# Fitting a nanobody to the charged helices of a nucleotidyltransferase

This site on a Chloroflexota bacterium nucleotidyltransferase poses a problem of mixed chemistry. Its helices present nonpolar side chains among acids and lysines, so a binder must cover greasy surface without stranding the charges beside it. All structures and binding effects here are computed and should not be taken as experimental results.

Target sequence: MVESIDDRLNLARELLQVARDEFAKAEEAKGRAAVIGLRNACGKGWLAALEATNWYFLMQGVSESQLPENDRGRKYFAAQYMDRSMRRAYLEMRETFHIDGYYDASVDFDDMPRHFSELEEYIDAMEESGRNGSG

Starting nanobody: DVQLVESGGGLVQAGGSLGLSCAASGTTFNIVLPGWYRQAPGKQREMVATSSDTGVLLYADSAKGRFTISRDNAKNTVYLQMNSLKPEDTAVYYCNYVQLRGDGTLKYYWGQGTQVTVSS

Here is the predicted structure of the unmutated complex.
């Protein structure tokens, strides 16, 4: 089996598109189904952010076995490998998709297109920073 | 553990069709994105089609209108029907499953690949 370091980045973009499509379905739903759909879409968005973040860590030389598996570890690695603006962007993705979206289901439906655009920008920033070899 | 077995590859003339299948066995809980990828010699592996756990379908631009992904959940099998094949579709095709683990992280499973060769 041939593995590619870019698999995680590619999956991040796929998860973003899945999240957008799941959100579109949630917008057509009513009541509890709409809320469940919103949580699912935000969950996919958070997984997209995680995969892009982990890809960035791999590009910095972190091995697959050393990738963080929890929030404390990811904050530690962010402090080591990200500048201030990247760390803030990571924390904003976590707040929006993980905390407010998935756990609390408190994100406004009207804000979701903007949140998805911000997630896309986050993934793009991770790719740009990772490929430029900044270290 | 998840084990993936692809089948259906082969040699076909341009304009022809092939159907690929991927049978999954093992602990197939929480599979988020079963899908098909391909890698041509000298190129990076690229997504061809994926089918999410909620029924969302994604296709690469090069596959839209020609390829169809489908699933049979009872058989733990995902399919890729490829029509109107072109020489540029020549590649090793890989099945991929992405599993969401209990700790919130993703685990990737890949098949061994099946060769598709499209002659002009």
């Amino acid at each position: 089996m041939v593995e590619s370091i870019d698999d995680r980045l590619n999956l991040a973009r796929e998860l973003l598109q899945v999240a957008r499509d799941e959100f579109a379905k949630a917008e057509e739903a009513k009541g509890r189904a709409a809320v469940i759909g919103l949580r699912n879409a935000c969950g996919k968005g958070w997984l997209a952010a995680l995969e892009a973040t982990n890809w960035y860590f791999l590009m910095q030389g972190v091995s697959e076995s050393q990738l963080p598996e929890n929030d404390r570890g990811r904050k530690y690695f962010a402090a080591q490998y990200m500048d201030r603006s990247m760390r803030r962007a990571y924390l904003e993705m976590r707040e929006t998709f993980h905390i407010d979206g998935y756990y609390d289901a408190s994100v406004d439906f009207d804000d979701m297109p903007r949140h998805f655009s911000e997630l896309e920008e986050y993934i793009d920033a991770m790719e740009e920073s990772g490929r430029n070899g900044s270290g | 553990d998840v084990q993936l077995v692809e089948s259906g590859g082969g040699l076909v003339q341009a304009g022809g069709s092939l159907g690929l299948s991927c049978a999954a066995s093992g602990t197939t809980f929480n599979i988020v994105l079963p899908g098909w990828y391909r890698q041509a010699p000298g190129k990076q592996r690229e997504m061809v089609a994926t089918s999410s756990d909620t029924g969302v379908l994604l296709y690469a631009d090069s596959a839209k209108g020609r390829f169809t992904i489908s699933r049979d959940n009872a058989k733990n099998t995902v399919y890729l029907q490829m029509n109107s094949l072109k020489p540029e579709d020549t590649a090793v095709y890989y099945c991929n499953y992405v599993q969401l683990r209990g700790d919130g992280t993703l685990k990737y499973y890949w098949g061994q690949g099946t060769q598709v060769t499209v002659s002009s």

Numbering runs sequentially along each chain, not by an antibody scheme. Initially, the nanobody's CDR2 lies across target E14 to K25, its CDR3 reaches target L11, L47 and E69, and its framework meets target D7 and E14. Each step mutates the running best, which begins as this nanobody.

## CDR2 on the helix bearing target V18

Step 1 models I31→L in CDR1 with L58→I in CDR2, and the pair appears to impair binding severely. Binder I31 has no steady target contact, whereas L58 rests against target E14, Q17 and V18. The variant has no reliable placement, so neither mutation can be singled out.

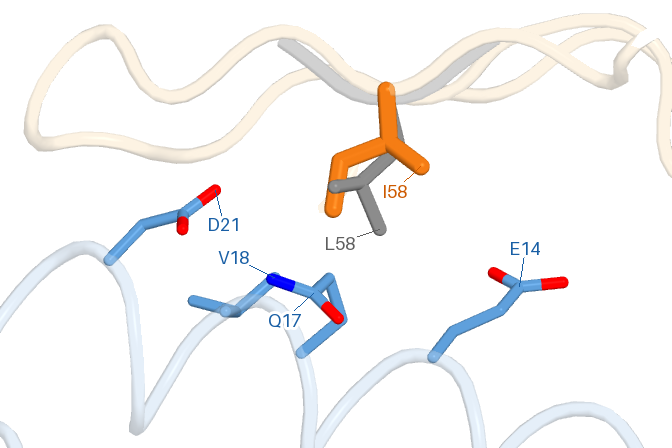
L58→I near target E14, Q17, V18 and D21, with the variant laid onto the earlier pose, the old side chain gray, the new one orange and target residues blue. Here and below, any dashes link polar atoms that lie close in one sampled model; the discussion ignores those that don't recur across predictions.

In step 2, with L58→I alone, affinity probably sinks far below the running best. Isoleucine keeps target Q17 and V18 but loses E14, while binder S52 trades its contact with target V18 for a hydrogen bond to E22. Branching closer to the backbone likely spoils the fit that leucine achieves.

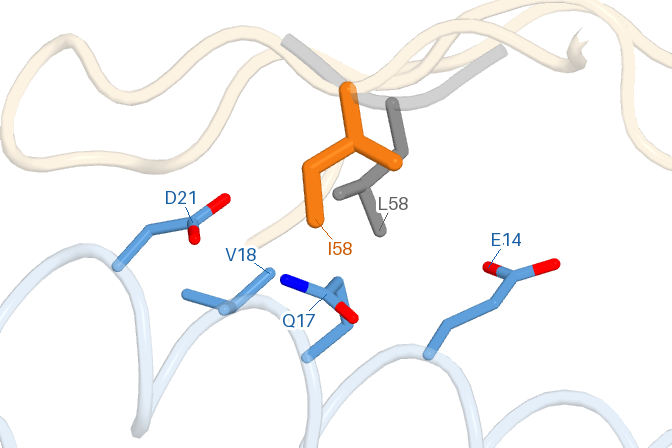
L58→I beside target E14, Q17, V18 and D21.

Step 3, S52→A, is predicted to perform far worse against the target than the running best. The serine sits against target V18, and without its hydroxyl no dependable pose emerges. That group may help organize CDR2, though the contacts do not show how.

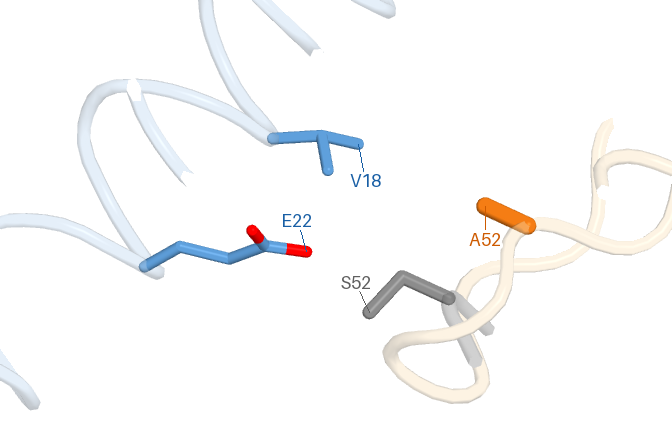
S52→A beside target V18 and E22.

In step 4, T54→I greatly weakens predicted binding. Threonine both leans on target E22 and hydrogen-bonds to it. Isoleucine retains the packing and a backbone hydrogen bond to target K25, but cannot bond to the carboxylate, and binder S52 and V56 lose target V18. Although S52 picks up a bond to target E22, a purely nonpolar side chain seems ill suited to these charged surroundings.

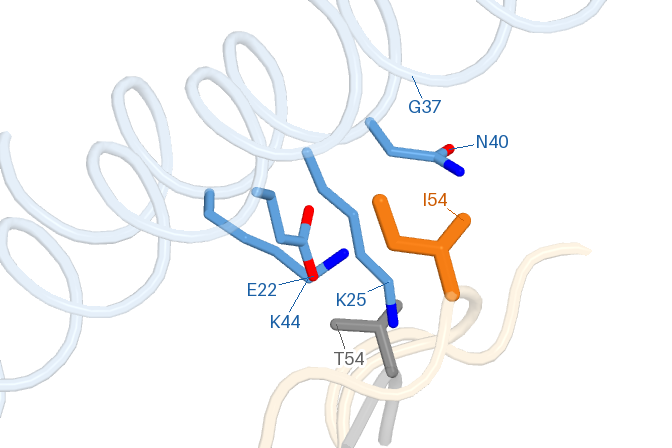
T54→I among target E22, K25, N40 and K44.

Grafting S52→N and V56→M onto the running best in step 5 sharply loosens its modeled grip. Both original residues touch target V18, and V56 also meets D21. The larger replacements may crowd the helix, but the variant cannot be placed with confidence and their effects cannot be separated.

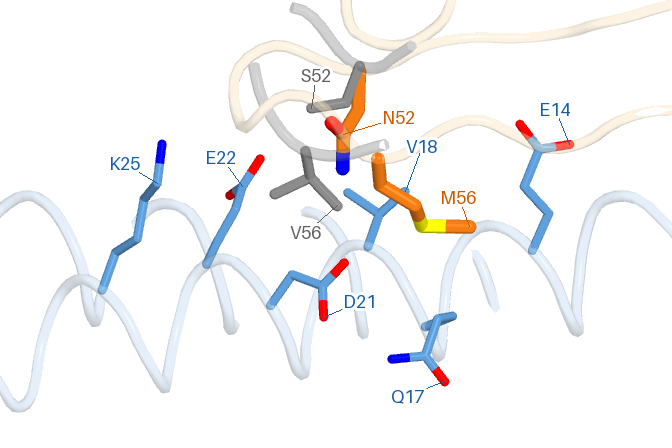
S52→N and V56→M near target V18, D21 and E22.

For predicted binding, step 6's pairing of D53→E and T54→S is detrimental. Glutamate keeps the salt bridge to target K44, and stays just as awkwardly near the like-charged E22. Serine preserves threonine's hydrogen bonds but no longer packs against target E22. Binder S52, V98 and L100 also lose their nonpolar contacts, so looser packing may be the cost, whichever mutation causes it.

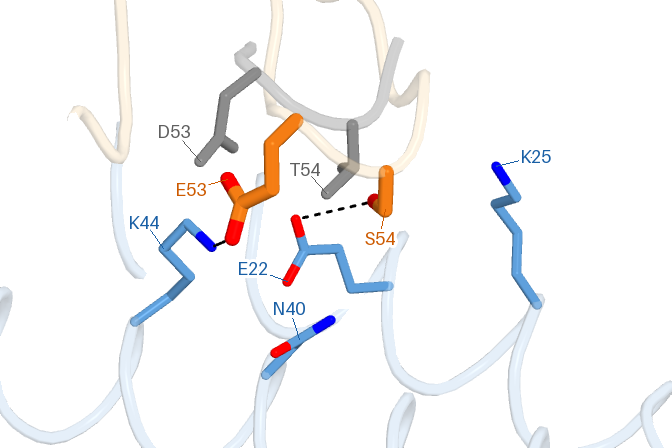
D53→E and T54→S among target E22, K25, N40 and K44.

Step 7 models S52→V, which appears to impair binding. Valine might seem a natural partner for target V18, yet the nanobody adopts a different pose in which it only grazes target L15, V18 and K44. Taken with alanine, this suggests that the position needs serine's combination of small size and polarity.

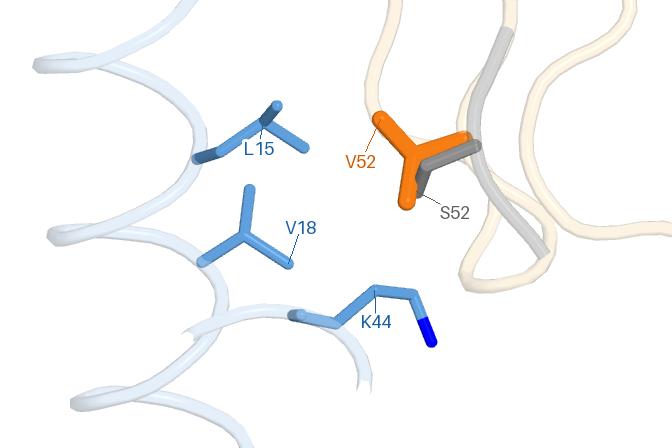
S52→V near target L15, V18 and K44, with the old binder laid onto the new pose.

## CDR1 and the flank of CDR3

In step 8, with T28→V and P34→M in CDR1, affinity probably rises far above the running best, and both mutations are carried forward. Neither position touches the target steadily before or after, and binder L100 actually loses target L47, so contacts do not explain the gain. Replacing proline could relax the backbone beside binder L33, which meets target L15, but that is conjecture, and neither mutation is tested alone.

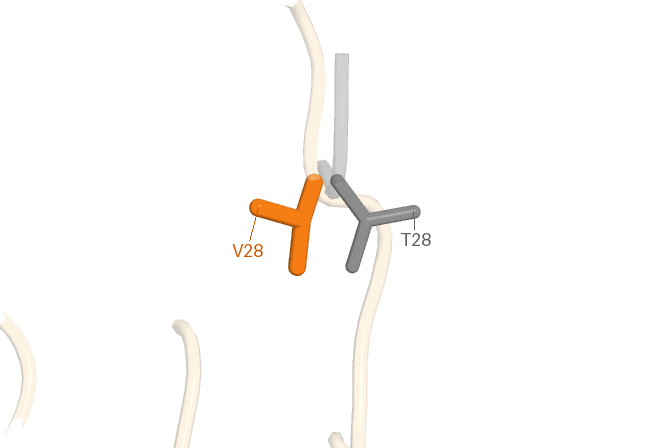
T28→V, with no target residue close enough to draw.

Step 9, L106→V in CDR3, is expected to perform far worse than the new running best. Both side chains pack against target L47 and E51, and the only contact lost is between binder W110 and target M1. The shorter valine may fill the space less well, but the contacts hardly account for so large a drop.

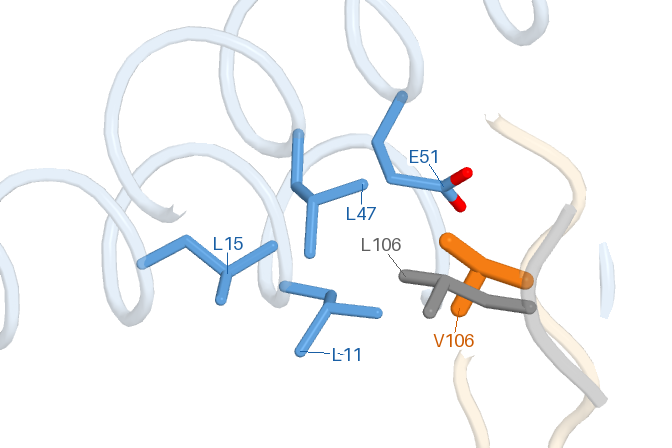
L106→V near target L11, L15, L47 and E51.

## CDR2 around target D21 and E22

In step 10, L57→I leaves predicted binding essentially unchanged and is not kept. Either side chain merely brushes target D21. The same exchange that is costly at neighboring position 58 is probably harmless here because so little of the residue engages the target.

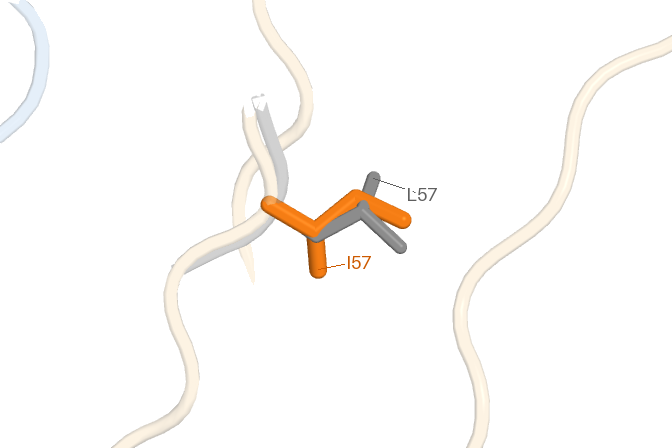
L57→I, with no target residue near enough to show.

Grafting T54→D onto the running best in step 11 leaves its modeled grip about the same, so threonine stays. Aspartate replaces the hydrogen bond to target E22 with a close approach of like charges, but adds a salt bridge to target K25 and packing against N40. Target V18 loses binder V56 and L58 while gaining L33. The gains and losses plausibly cancel, and unlike isoleucine, aspartate offers this charged patch a polar partner.

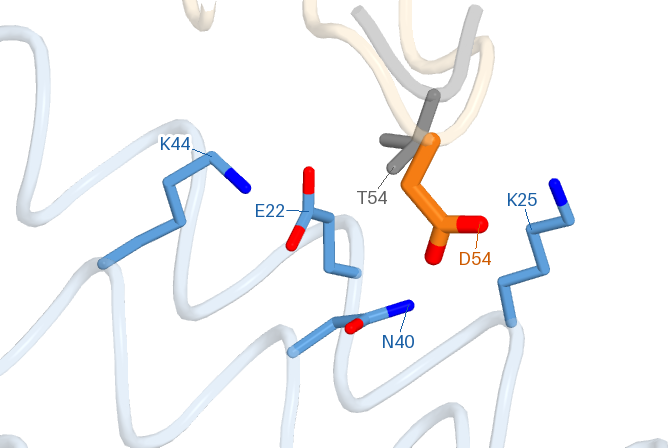
T54→D among target E22, K25, N40 and K44.

For predicted binding, step 12's combination of S52→T and L58→Q is strongly detrimental. Threonine adds a methyl where serine meets target V18, and glutamine puts an amide where leucine covers target E14, Q17 and V18. No trustworthy pose results. Both positions are sensitive in earlier steps, so either could be responsible.

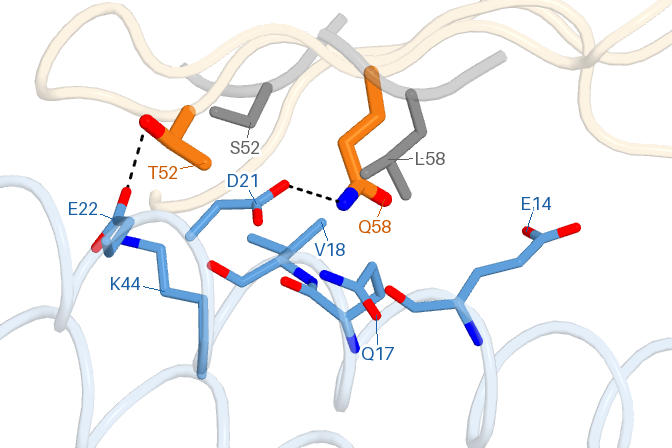
S52→T and L58→Q near target E14, Q17, V18 and E22.

## CDR3 on the target's leucines, and CDR1 nearby

Step 13 models V98→L in CDR3, and it appears to impair binding. Valine sits against target L11, whereas leucine gives up that contact and only skims L15. Binder Y108 also comes away from target D7. The longer side chain seems to miss the surface that valine fits.

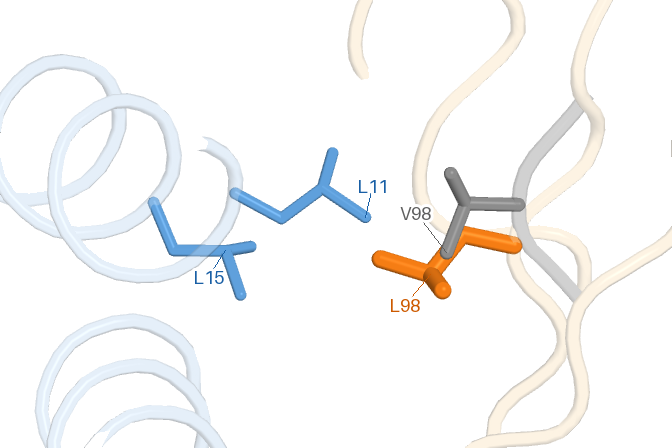
V98→L beside target L11 and L15.

In step 14, with G104→F in CDR3, affinity probably rises above the running best, and the mutation is kept. Glycine scarcely reaches target L47 and L50. Phenylalanine nestles against both, along with target W46, H98 and Y102, and its backbone hydrogen-bonds to target R74.

The neighboring residues respond too. Binder D103 leaves the like-charged target E69, settles against N70 and makes a backbone hydrogen bond to R74, while binder T105 bonds to the backbone of target E69. Burying a ring in this previously unfilled, largely hydrophobic patch is the likely benefit, helped by the better polar pairing around it.

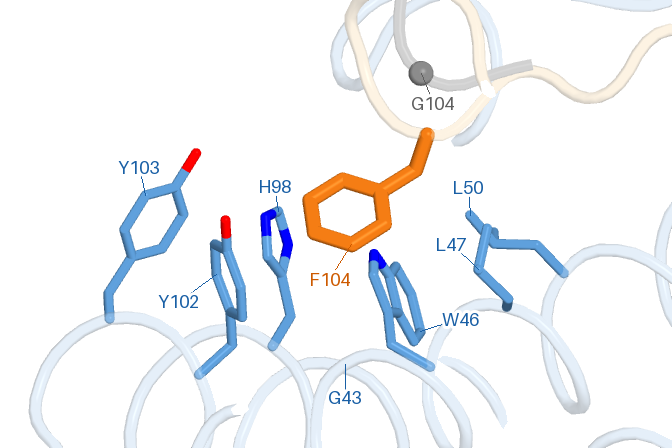
G104→F among target W46, L47, L50, H98 and Y102.

Step 15, I31→V in CDR1, is predicted to perform on par with the running best and is not kept. Neither residue holds a steady target contact. Binder L100 regains target L47 without evident benefit, which suggests that this contact matters little.

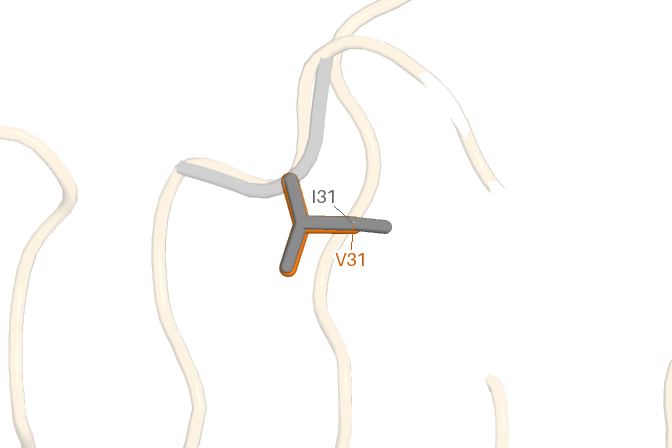
I31→V, with no target residue within drawing range.

## The assembled interface

The best design carries T28→V, P34→M and G104→F. It is predicted to bind far better than the starting nanobody, with a confidently modeled interface.

Final nanobody: DVQLVESGGGLVQAGGSLGLSCAASGTVFNIVLMGWYRQAPGKQREMVATSSDTGVLLYADSAKGRFTISRDNAKNTVYLQMNSLKPEDTAVYYCNYVQLRGDFTLKYYWGQGTQVTVSS

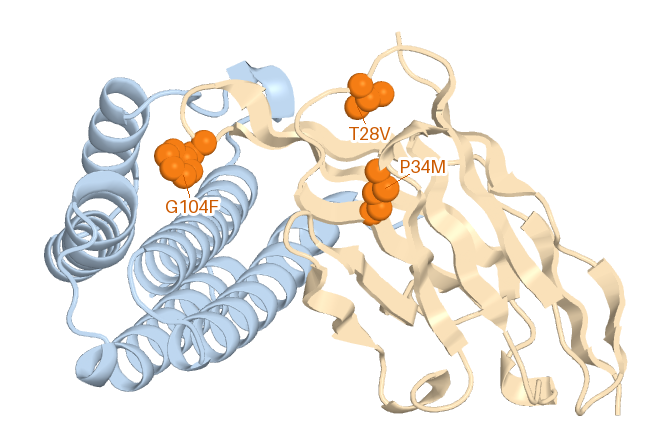
The whole final complex, with the target pale blue, the binder pale orange and side chains that differ from the start as orange spheres.

The predictions favor a CDR2 closely fitted to the helix around target V18, with small, polar serine at binder position 52 and leucine at 58. Position 54 suits a polar side chain, threonine or aspartate, facing target E22 and K25. Further polar anchors persist in the final model, though their individual worth is untested: binder D53 with target K44, binder R45 with target D7, and binder Y37 and T50 with target E14.

In CDR3, the predictions favor compact valine at 98 against target L11, leucine at 106 against target L47 and E51, and phenylalanine at 104 in the patch lined by target W46, L50 and Y102. In CDR1, they favor V28 and M34 as a pair, despite the lack of steady contact.

The changes to avoid are nonpolar replacements at binder 52 and 54, isoleucine at 58, leucine at 98 and valine at 106. Conservative swaps appear tolerated at peripheral positions such as 31 and 57, but where the nanobody already packs closely, even a shifted methyl group can carry a large predicted cost.